The target was a bacterial RNase H type-1 domain, from a family known for cleaving the RNA strand of RNA–DNA hybrids.

Target sequence: MHLNIFSDGASRGNPGHSSIGIVINNDLNQKVAEVSRYIGVGTNNQAEYTAVLTALKEAQKLKAASVTLYIDSELIARQLTGEYKVKNKPLQLFFTEVIKIMRTFRSFNVVHIERSRNSEADKLANKALDSFLKNKSV

Its site ran from a strand (Ile39 to Gly42) across two helical stretches, Gln46 to Lys61 and Lys89 to Lys100, with a largely nonpolar middle and charged edges. The binder, a 66-residue minibinder, faced it with helices 1 and 3.

Starting binder: QPEDEFTPSDIEFLRLFLEMLREEYERKGLKSGRFEEMMKRAKKLLEENEIDEFIEAALEILDFLN

Folding the sequences together gives this model.
């Protein structure tokens, strides 16, 4: 089973309140899973990596044989292909886990896409963040 | 050293990593006192801002789960 995964991390500030949005489609373009989750305060890159790691763990639960990951962060796409190094220690820990999970699939590809092509994942991330911020009481 | 310390957002981010490790542990149906002790140690190291020791502890838990 091949999965096409769209992931996005959102942050209101860098750092700021953060969330993730994930859409998982099969190779018939049918949605088989989605995630919309507030994840706490983090940087934009922390939110993006959390979305990627969460997406790959969902792919394992679905017993995917292969995965194509679509993200709108060029930096993270290049880090996942090995073109750029990850120097930040907290991010290195998430990166290490992502690489280990990538190796469990028969094949894995990361594709950098324009933000306009990642709109559903973006909407899911913002839905979780908007919901959290509306319910926040001080 | 400020560059040797986790920021508050780093702390919350790394707590999330530990929660994801626990989710993986539960998904595999494991029951292990060793896992619980490793998690307790990792949480303490994070609270004490022991950066390098925390990374090692977290990697040890990751290896245990694989």
């Amino acid at each position: 089973m091949h999965l096409n995964i769209f992931s996005d991390g959102a942050s209101r500030g860098n750092p700021g309140h953060s969330s993730i949005g994930i859409v998982i489609n099969n190779d018939l373009n049918q949605k088989v899973a989605e995630v919309s989750r507030y994840i706490g305060v983090g940087t934009n890159n922390q939110a993006e990596y959390t979305a990627v790691l969460t997406a790959l763990k969902e792919a394992q639960k679905l017993k995917a044989a292969s995965v194509t990951l679509y993200i709108d962060s060029e930096l993270i796409a290049r880090q996942l292909t090995g073109e750029y190094k990850v120097k930040n220690k907290p991010l290195q820990l998430f990166f290490t886990e992502v690489i280990k999970i990538m190796r469990t699939f028969r094949s894995f590809n990361v594709v950098h896409i324009e933000r306009s092509r990642n709109s559903e994942a973006d909407k899911l991330a913002n839905k979780a963040l908007d919901s959290f911020l509306k319910n926040k009481s001080v | 050293q400020p560059e040797d310390e986790f920021t508050p957002s780093d702390i919350e981010f790394l707590r999330l990593f530990l929660e994801m490790l626990r989710e993986e542990y539960e998904r595999k149906g494991l029951k292990s006192g060793r896992f619980e002790e490793m998690m307790k140690r990792a949480k303490k190291l994070l609270e004490e801002n022991e950066i390098d020791e925390f990374i090692e502890a977290a990697l040890e838990i990751l290896d245990f789960l694989n």

All structures and changes in binding described here came from computation, not experiment. Each trial edited the parent sequence, the best binder up to that point.

## Trial 1: Position 13

F13T replaced a ring in the binder's helix 1 that lay against target Gln46, Pro90, Leu91 and Phe94. The edit was predicted to impair binding severely. No reliable complex emerged, probably because threonine is too small to fill the ring's place.

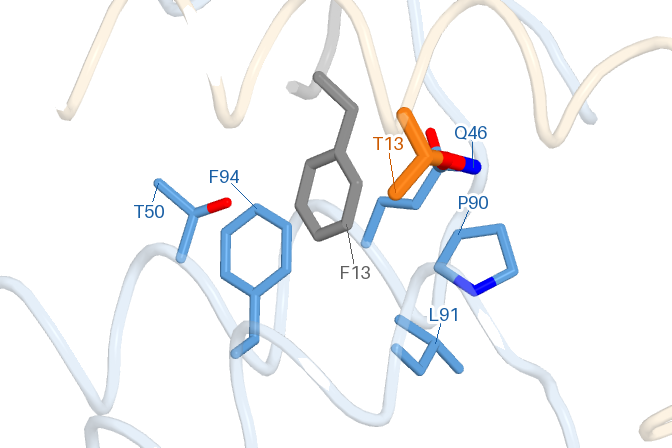
F13T near target Gln46, Pro90, Leu91 and Phe94, with the old side chain gray, the new one orange and target residues blue. These views use one predicted model apiece and draw its polar contacts as dashes; the description keeps to bonds found in a majority of the models.

## Trial 2: Position 27

R27E reversed the charge of a helix 1 residue resting against target Lys61. This was predicted to improve binding, and the edit entered the parent sequence. Glu27 still touched Lys61, without a salt bridge. Removing a positive charge beside that lysine likely relieved repulsion.

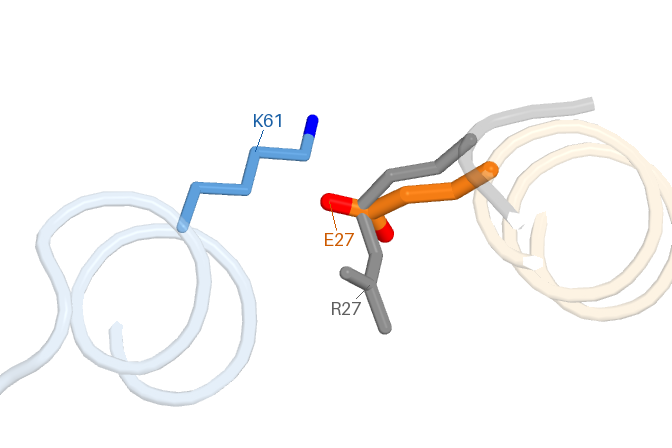
R27E beside target Lys61.

## Trial 3: Positions 13, 14, 23 and 62

F13T was combined with L14Y, E23S and L62N. Binder Phe13 occupied its nonpolar patch, Leu14 touched target Pro90, Glu23 grazed Lys61, and Leu62 in helix 3 met Thr96 and Glu97. A large loss was predicted, with no dependable placement of the binder. Losing the ring may have sufficed, but the edits could not be separated.

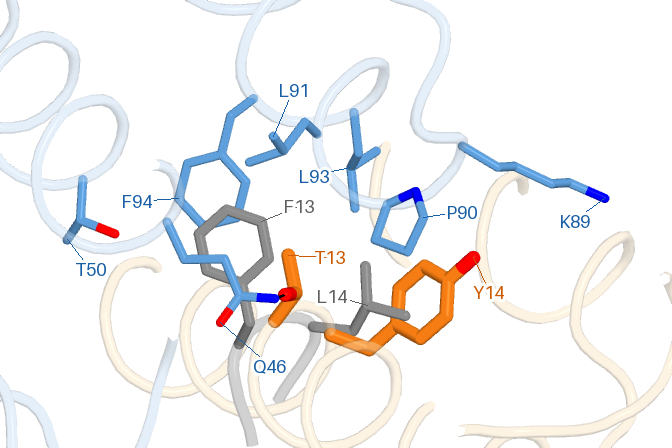
F13T and L14Y near target Gln46, Pro90, Leu93 and Phe94.

## Trial 4: Position 16

L16Y put an aromatic ring where the binder's leucine met target Ile39 and Thr50. It was predicted to diminish binding. Tyr16 kept both contacts and added a hydrogen bond to target Arg37, so the contacts alone did not explain the loss. The ring may have been too bulky beside the strand.

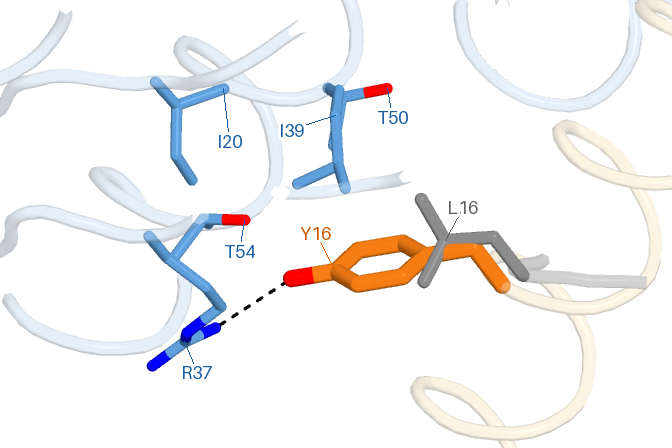
L16Y near target Arg37, Ile39 and Thr50.

## Trial 5: Positions 14, 24, 27 and 55

This trial joined L14F, E24D, E27L and I55V. Binder Leu14 touched target Pro90, Glu24 formed a salt bridge with Lys57, Glu27 met Lys61, and Ile55 lay against Lys89 and Leu93. The set was predicted to destabilize the complex.

Phe14 additionally reached target Leu93, while Leu27 and Val55 kept the old contacts. The shorter Asp24 lost the salt bridge yet stayed near the like charge of target Glu97, one plausible cause among several.

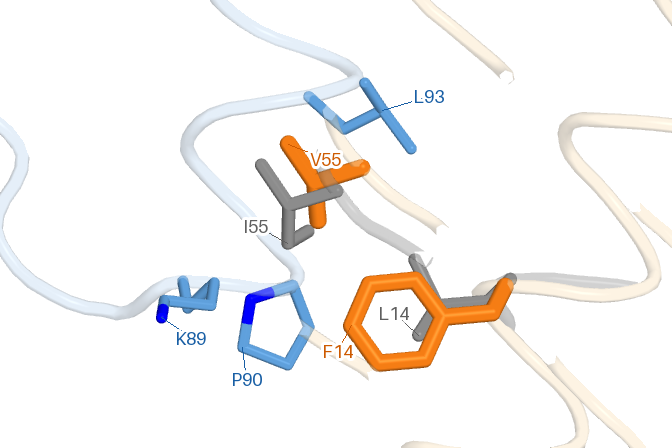
L14F and I55V near target Lys89, Pro90 and Leu93.

## Trial 6: Position 13

F13T was tried alone on the parent sequence carrying Glu27, again removing the ring from target Gln46, Pro90, Leu91 and Phe94. The result was a predicted loss, though milder than in trial 1. Thr13 hydrogen-bonded to Gln46 and touched Phe94 but no longer reached Pro90 or Leu91. A polar bond apparently could not repay the lost nonpolar burial.

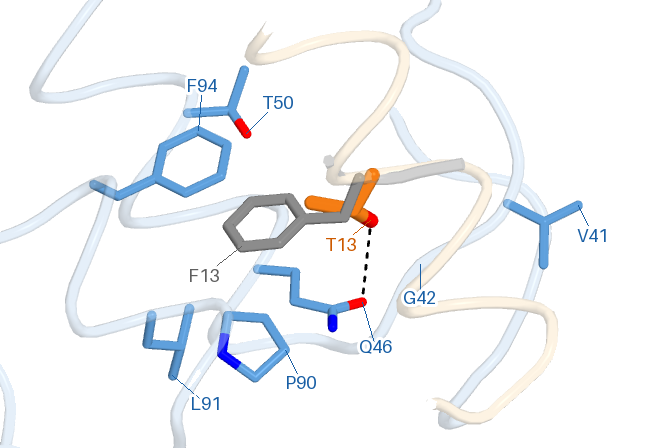
F13T among target Gln46, Pro90, Leu91 and Phe94.

## Trial 7: Positions 13, 55, 58 and 62

F13T came with three helix 3 edits, I55Q, A58Y and L62N. Beyond the patch held by Phe13, binder Ile55 touched target Lys89 and Leu93, Ala58 met Leu93, and Leu62 met Thr96 and Glu97. Binding was predicted to diminish sharply, and no trustworthy pose was found. Disturbing the nonpolar faces of both helices probably compounded the cost of Thr13.

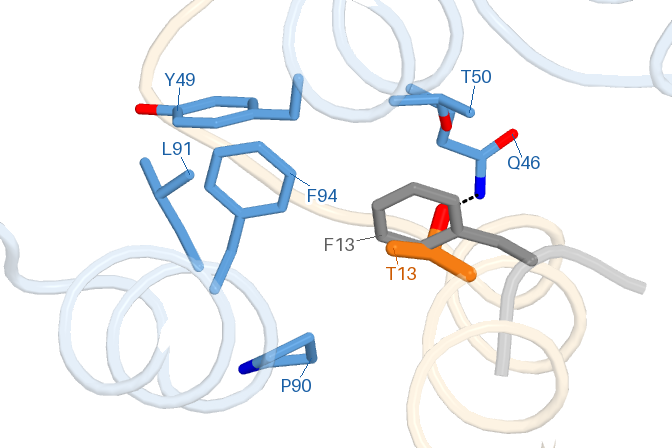
F13T near target Gln46, Tyr49, Pro90 and Phe94.

## Trial 8: Positions 16, 19, 20 and 55

The edits were L16G, E19K, M20I and I55K. Binder Leu16 touched target Ile39 and Thr50, Met20 spanned Leu53, Thr54 and Lys57, and Ile55 met Lys89 and Leu93; Glu19 had no lasting partner. A large predicted loss followed.

Gly16 and Lys19 made no stable contact, Ile20 lost target Thr54, and Lys55 exchanged its Lys89 contact for a hydrogen bond to Gln92. Thinner packing and glycine's tendency to loosen helices could both have contributed.

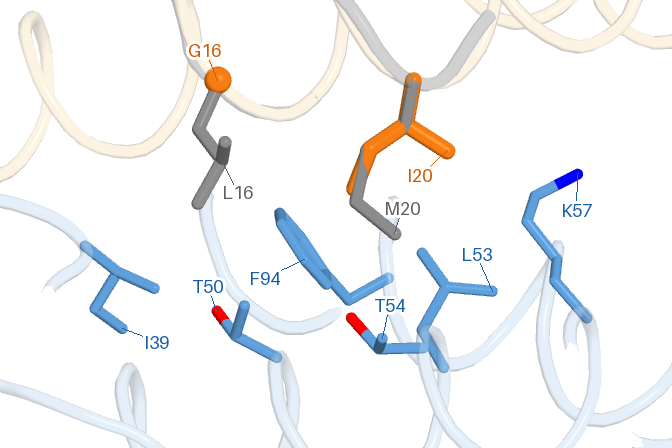
M20I and L16G near target Ile39, Thr50, Leu53, Thr54 and Lys57.

## Trial 9: Position 16

L16F replaced the binder leucine next to target Ile39 and Thr50. It was predicted to destabilize the complex greatly. Phe16 retained both neighbors, leaving no obvious cause in the contacts. Together with trial 4, this suggested that a ring fitted poorly here, with tyrosine's hydrogen bond perhaps offsetting part of the cost.

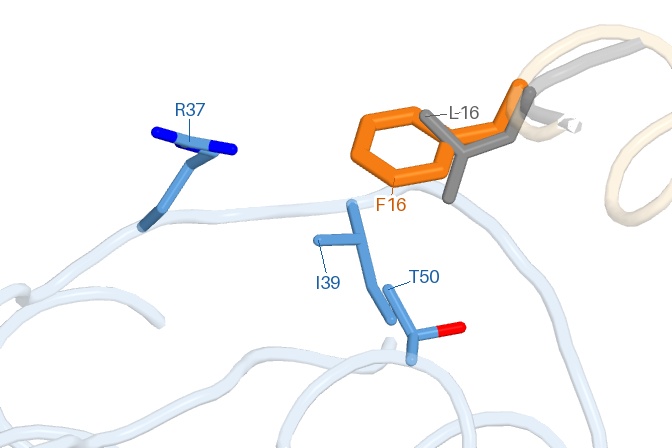
L16F near target Arg37, Ile39 and Thr50.

## Trial 10: Positions 3, 9, 17 and 58

E3D, S9E, F17I and A58F were made together. Binder Glu3, in a loop, touched target Asn88; Ser9 met Pro15 and Gly42; Phe17 lay among Leu53, Leu93, Phe94 and Glu97; and Ala58 met Leu93. The combination was predicted to impair binding markedly.

Asp3 only brushed target Lys89, Glu9 lost Gly42, and Ile17 lost Leu93 and Glu97. Phe58 still met Leu93, but binder Leu59 no longer did. Shrinking one side chain and enlarging another may have spoiled the fit around Leu93.

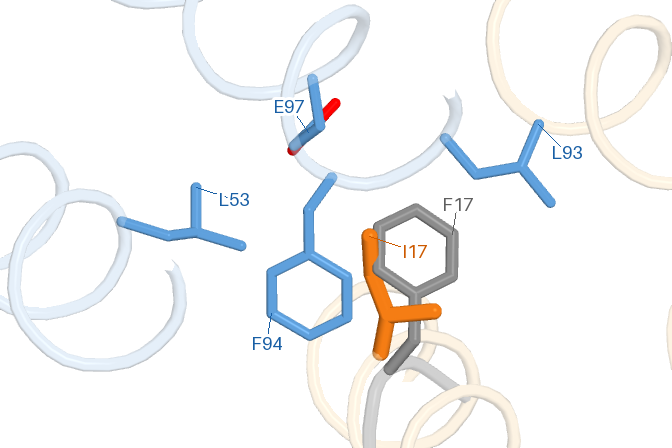
F17I among target Leu53, Leu93, Phe94 and Glu97.

## Trial 11: Positions 12, 16, 50 and 66

This trial combined E12V, L16N, E50K and N66T. Binder Glu12 hydrogen-bonded to the backbone of target Val41, Leu16 touched Ile39 and Thr50, and the terminal Asn66 met Lys100. Binder Glu50, in a loop, had no regular partner. The set was predicted to boost binding, and all four edits were carried forward.

Asn16 hydrogen-bonded to the backbone of target Ile39, and Val12 lightly touched the same strand. Lys50 made no lasting contact, while Thr66 grazed Lys100. A compact amide suits an exposed strand backbone, but no edit could be credited individually.

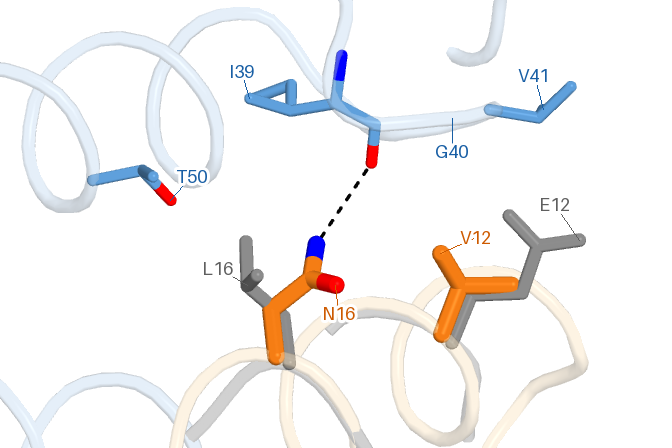
E12V and L16N near target Ile39, Gly40, Val41 and Thr50.

## Trial 12: Position 51

I51A trimmed a helix 3 residue that only skimmed target Lys89. It gave a predicted gain and joined the parent sequence. Ala51 had no persistent target contact, so the interface offered no explanation. Alanine's preference for helices may have helped the binder hold its shape.

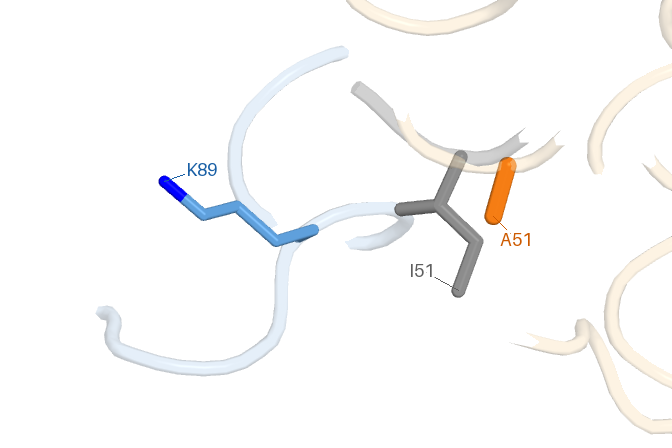
I51A near target Lys89.

## Trial 13: Position 24

E24Q neutralized a binder glutamate that by then formed salt bridges with target Lys57 and Lys100, while lying close to Glu97. The edit was predicted to impair binding. Gln24 made a hydrogen bond to Lys57 but neither salt bridge. Attraction to the lysines had apparently outweighed repulsion from Glu97.

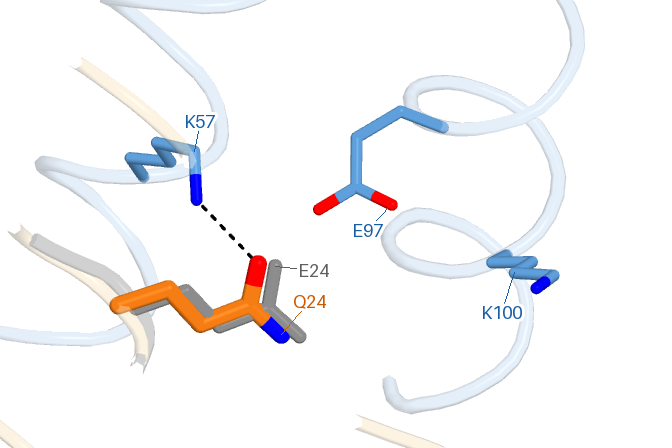
E24Q among target Lys57, Glu97 and Lys100.

## Trial 14: Positions 10, 34, 55 and 66

The edits were D10E, R34E, I55K and T66N. Binder Asp10 hydrogen-bonded to target Gln46 and touched Pro90, Ile55 met Lys89 and Leu93, and Thr66 grazed Lys100. Arg34, in helix 2, had no regular contact. The prediction was a steep loss.

Glu10 kept target Pro90 but bonded to Asn88 instead, and binder Ser9 also lost its bond to Gln46. Lys55 left Lys89 and Leu93 for Gln92, Asn66 met Lys100, and Glu34 remained unpaired. Releasing Gln46 and reducing the packing around Leu93 were both plausible costs.

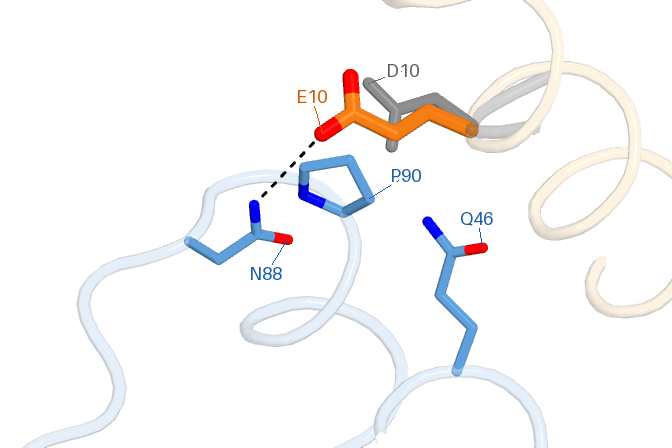
D10E near target Gln46, Asn88 and Pro90.

## Trial 15: Position 24

E24V placed a short nonpolar residue where the binder's glutamate bridged target Lys57 and Lys100. It was predicted to diminish binding greatly. Val24 scarcely reached Lys57, and binder Leu62 lost target Thr96 and Glu97. Valine could offer neither charge nor glutamine's hydrogen bond, which likely explained the larger loss.

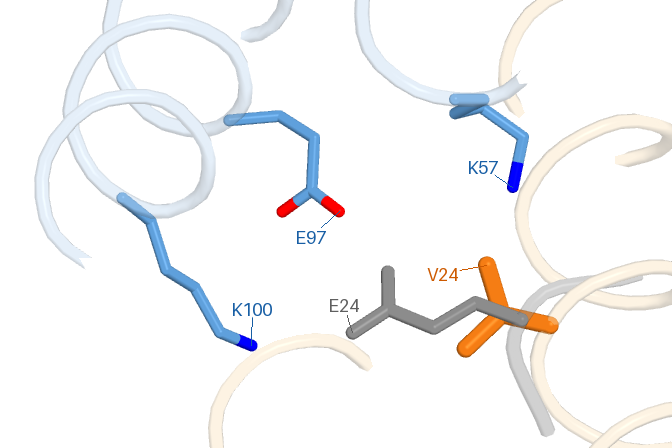
E24V near target Lys57, Glu97 and Lys100.

## Trial 16: Position 62

L62M altered the helix 3 residue lying against target Thr96 and Glu97. Predicted binding was essentially unchanged, and the parent sequence kept leucine. Met62 made the same contacts, suggesting that either nonpolar chain of this size could serve.

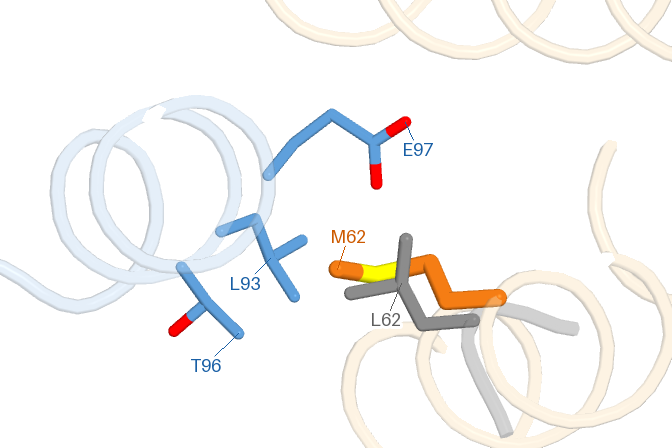
L62M near target Leu93, Thr96 and Glu97.

## Trial 17: Positions 14, 17, 27 and 62

L14N, F17M, E27D and L62Y came together. Binder Leu14 touched target Pro90; Phe17 met Leu53, Leu93, Phe94 and Glu97; Glu27 brushed Lys61; and Leu62 met Thr96 and Glu97. They were predicted to destabilize the complex severely, leaving no credible binding arrangement. Weaker central packing at positions 14 and 17 was a possible cause, though neither edit was tested alone.

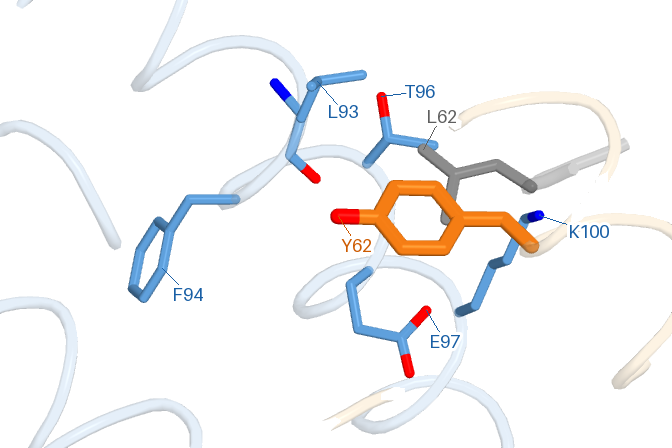
L62Y near target Leu93, Thr96, Glu97 and Lys100.

## Trial 18: Positions 13, 14, 62 and 65

This trial made F13M, L14K, L62N and L65F. Binder Phe13 touched target Gln46, Tyr49, Pro90, Leu91 and Phe94, with Leu14 also against Pro90. Leu62 met Thr96 and Glu97, and Leu65 skimmed Lys100. A major loss was predicted, and the binder could not be placed reliably. Giving up the ring and two leucines probably removed too much packing, although the blame could not be divided.

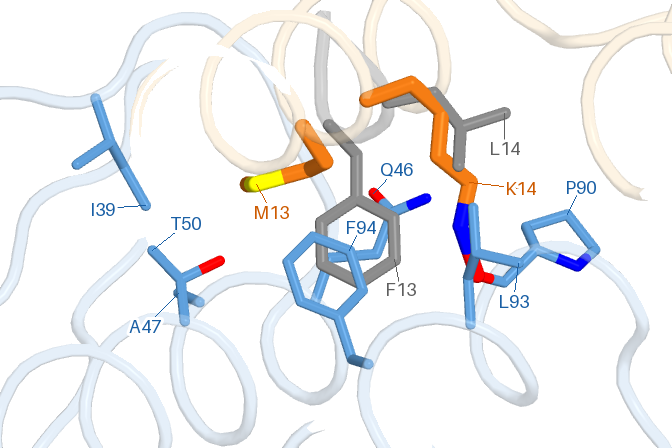
F13M and L14K near target Gln46, Pro90, Leu93 and Phe94.

## Trial 19: Position 19

E19K reversed the charge of a helix 1 residue with no lasting target contact. Predicted binding stayed about level, and the edit was not retained. Lys19 also found no partner, suggesting that this edit had contributed little to the loss in trial 8.

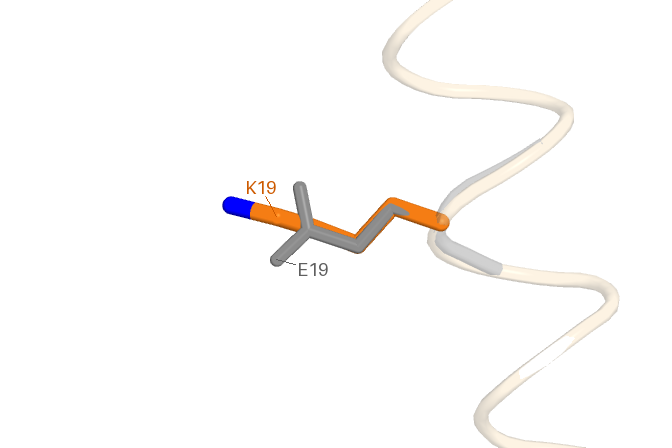
E19K, with no target residue close enough to be drawn.

## The final design and what the target wants

The best design came from trial 12 and carried E12V, L16N, R27E, E50K, I51A and N66T. It was predicted to bind far better than the starting binder, with a confidently modelled interface.

Final binder: QPEDEFTPSDIVFLRNFLEMLREEYEEKGLKSGRFEEMMKRAKKLLEENKADEFIEAALEILDFLT

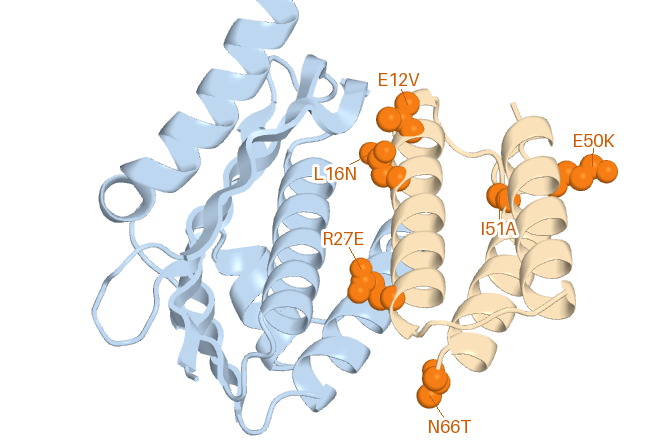
The final complex, with the target pale blue, the binder pale orange and side chains differing from the start as orange spheres.

The predictions favored a nonpolar center built around binder Phe13, against target Tyr49, Pro90, Leu91 and Phe94. Binder Phe17 and Met20 extended it toward target Leu53, Phe6 and Leu14 covered Pro90, and Phe54, Ile55, Ala58 and Leu59 surrounded Leu93. Of these, only position 13 was tested alone. Binder position 62 accepted leucine or methionine.

At the edges, the predictions favored glutamate at binder position 24 for target Lys57 and Lys100, and glutamate over arginine at 27 beside Lys61. With less direct evidence, they also favored keeping binder Ser9 and Asp10 bonded to target Gln46, and a compact Asn16 bonded to the Ile39 backbone. The binder changes to avoid were shrinking Phe13, placing a ring at position 16 and removing the charge at position 24.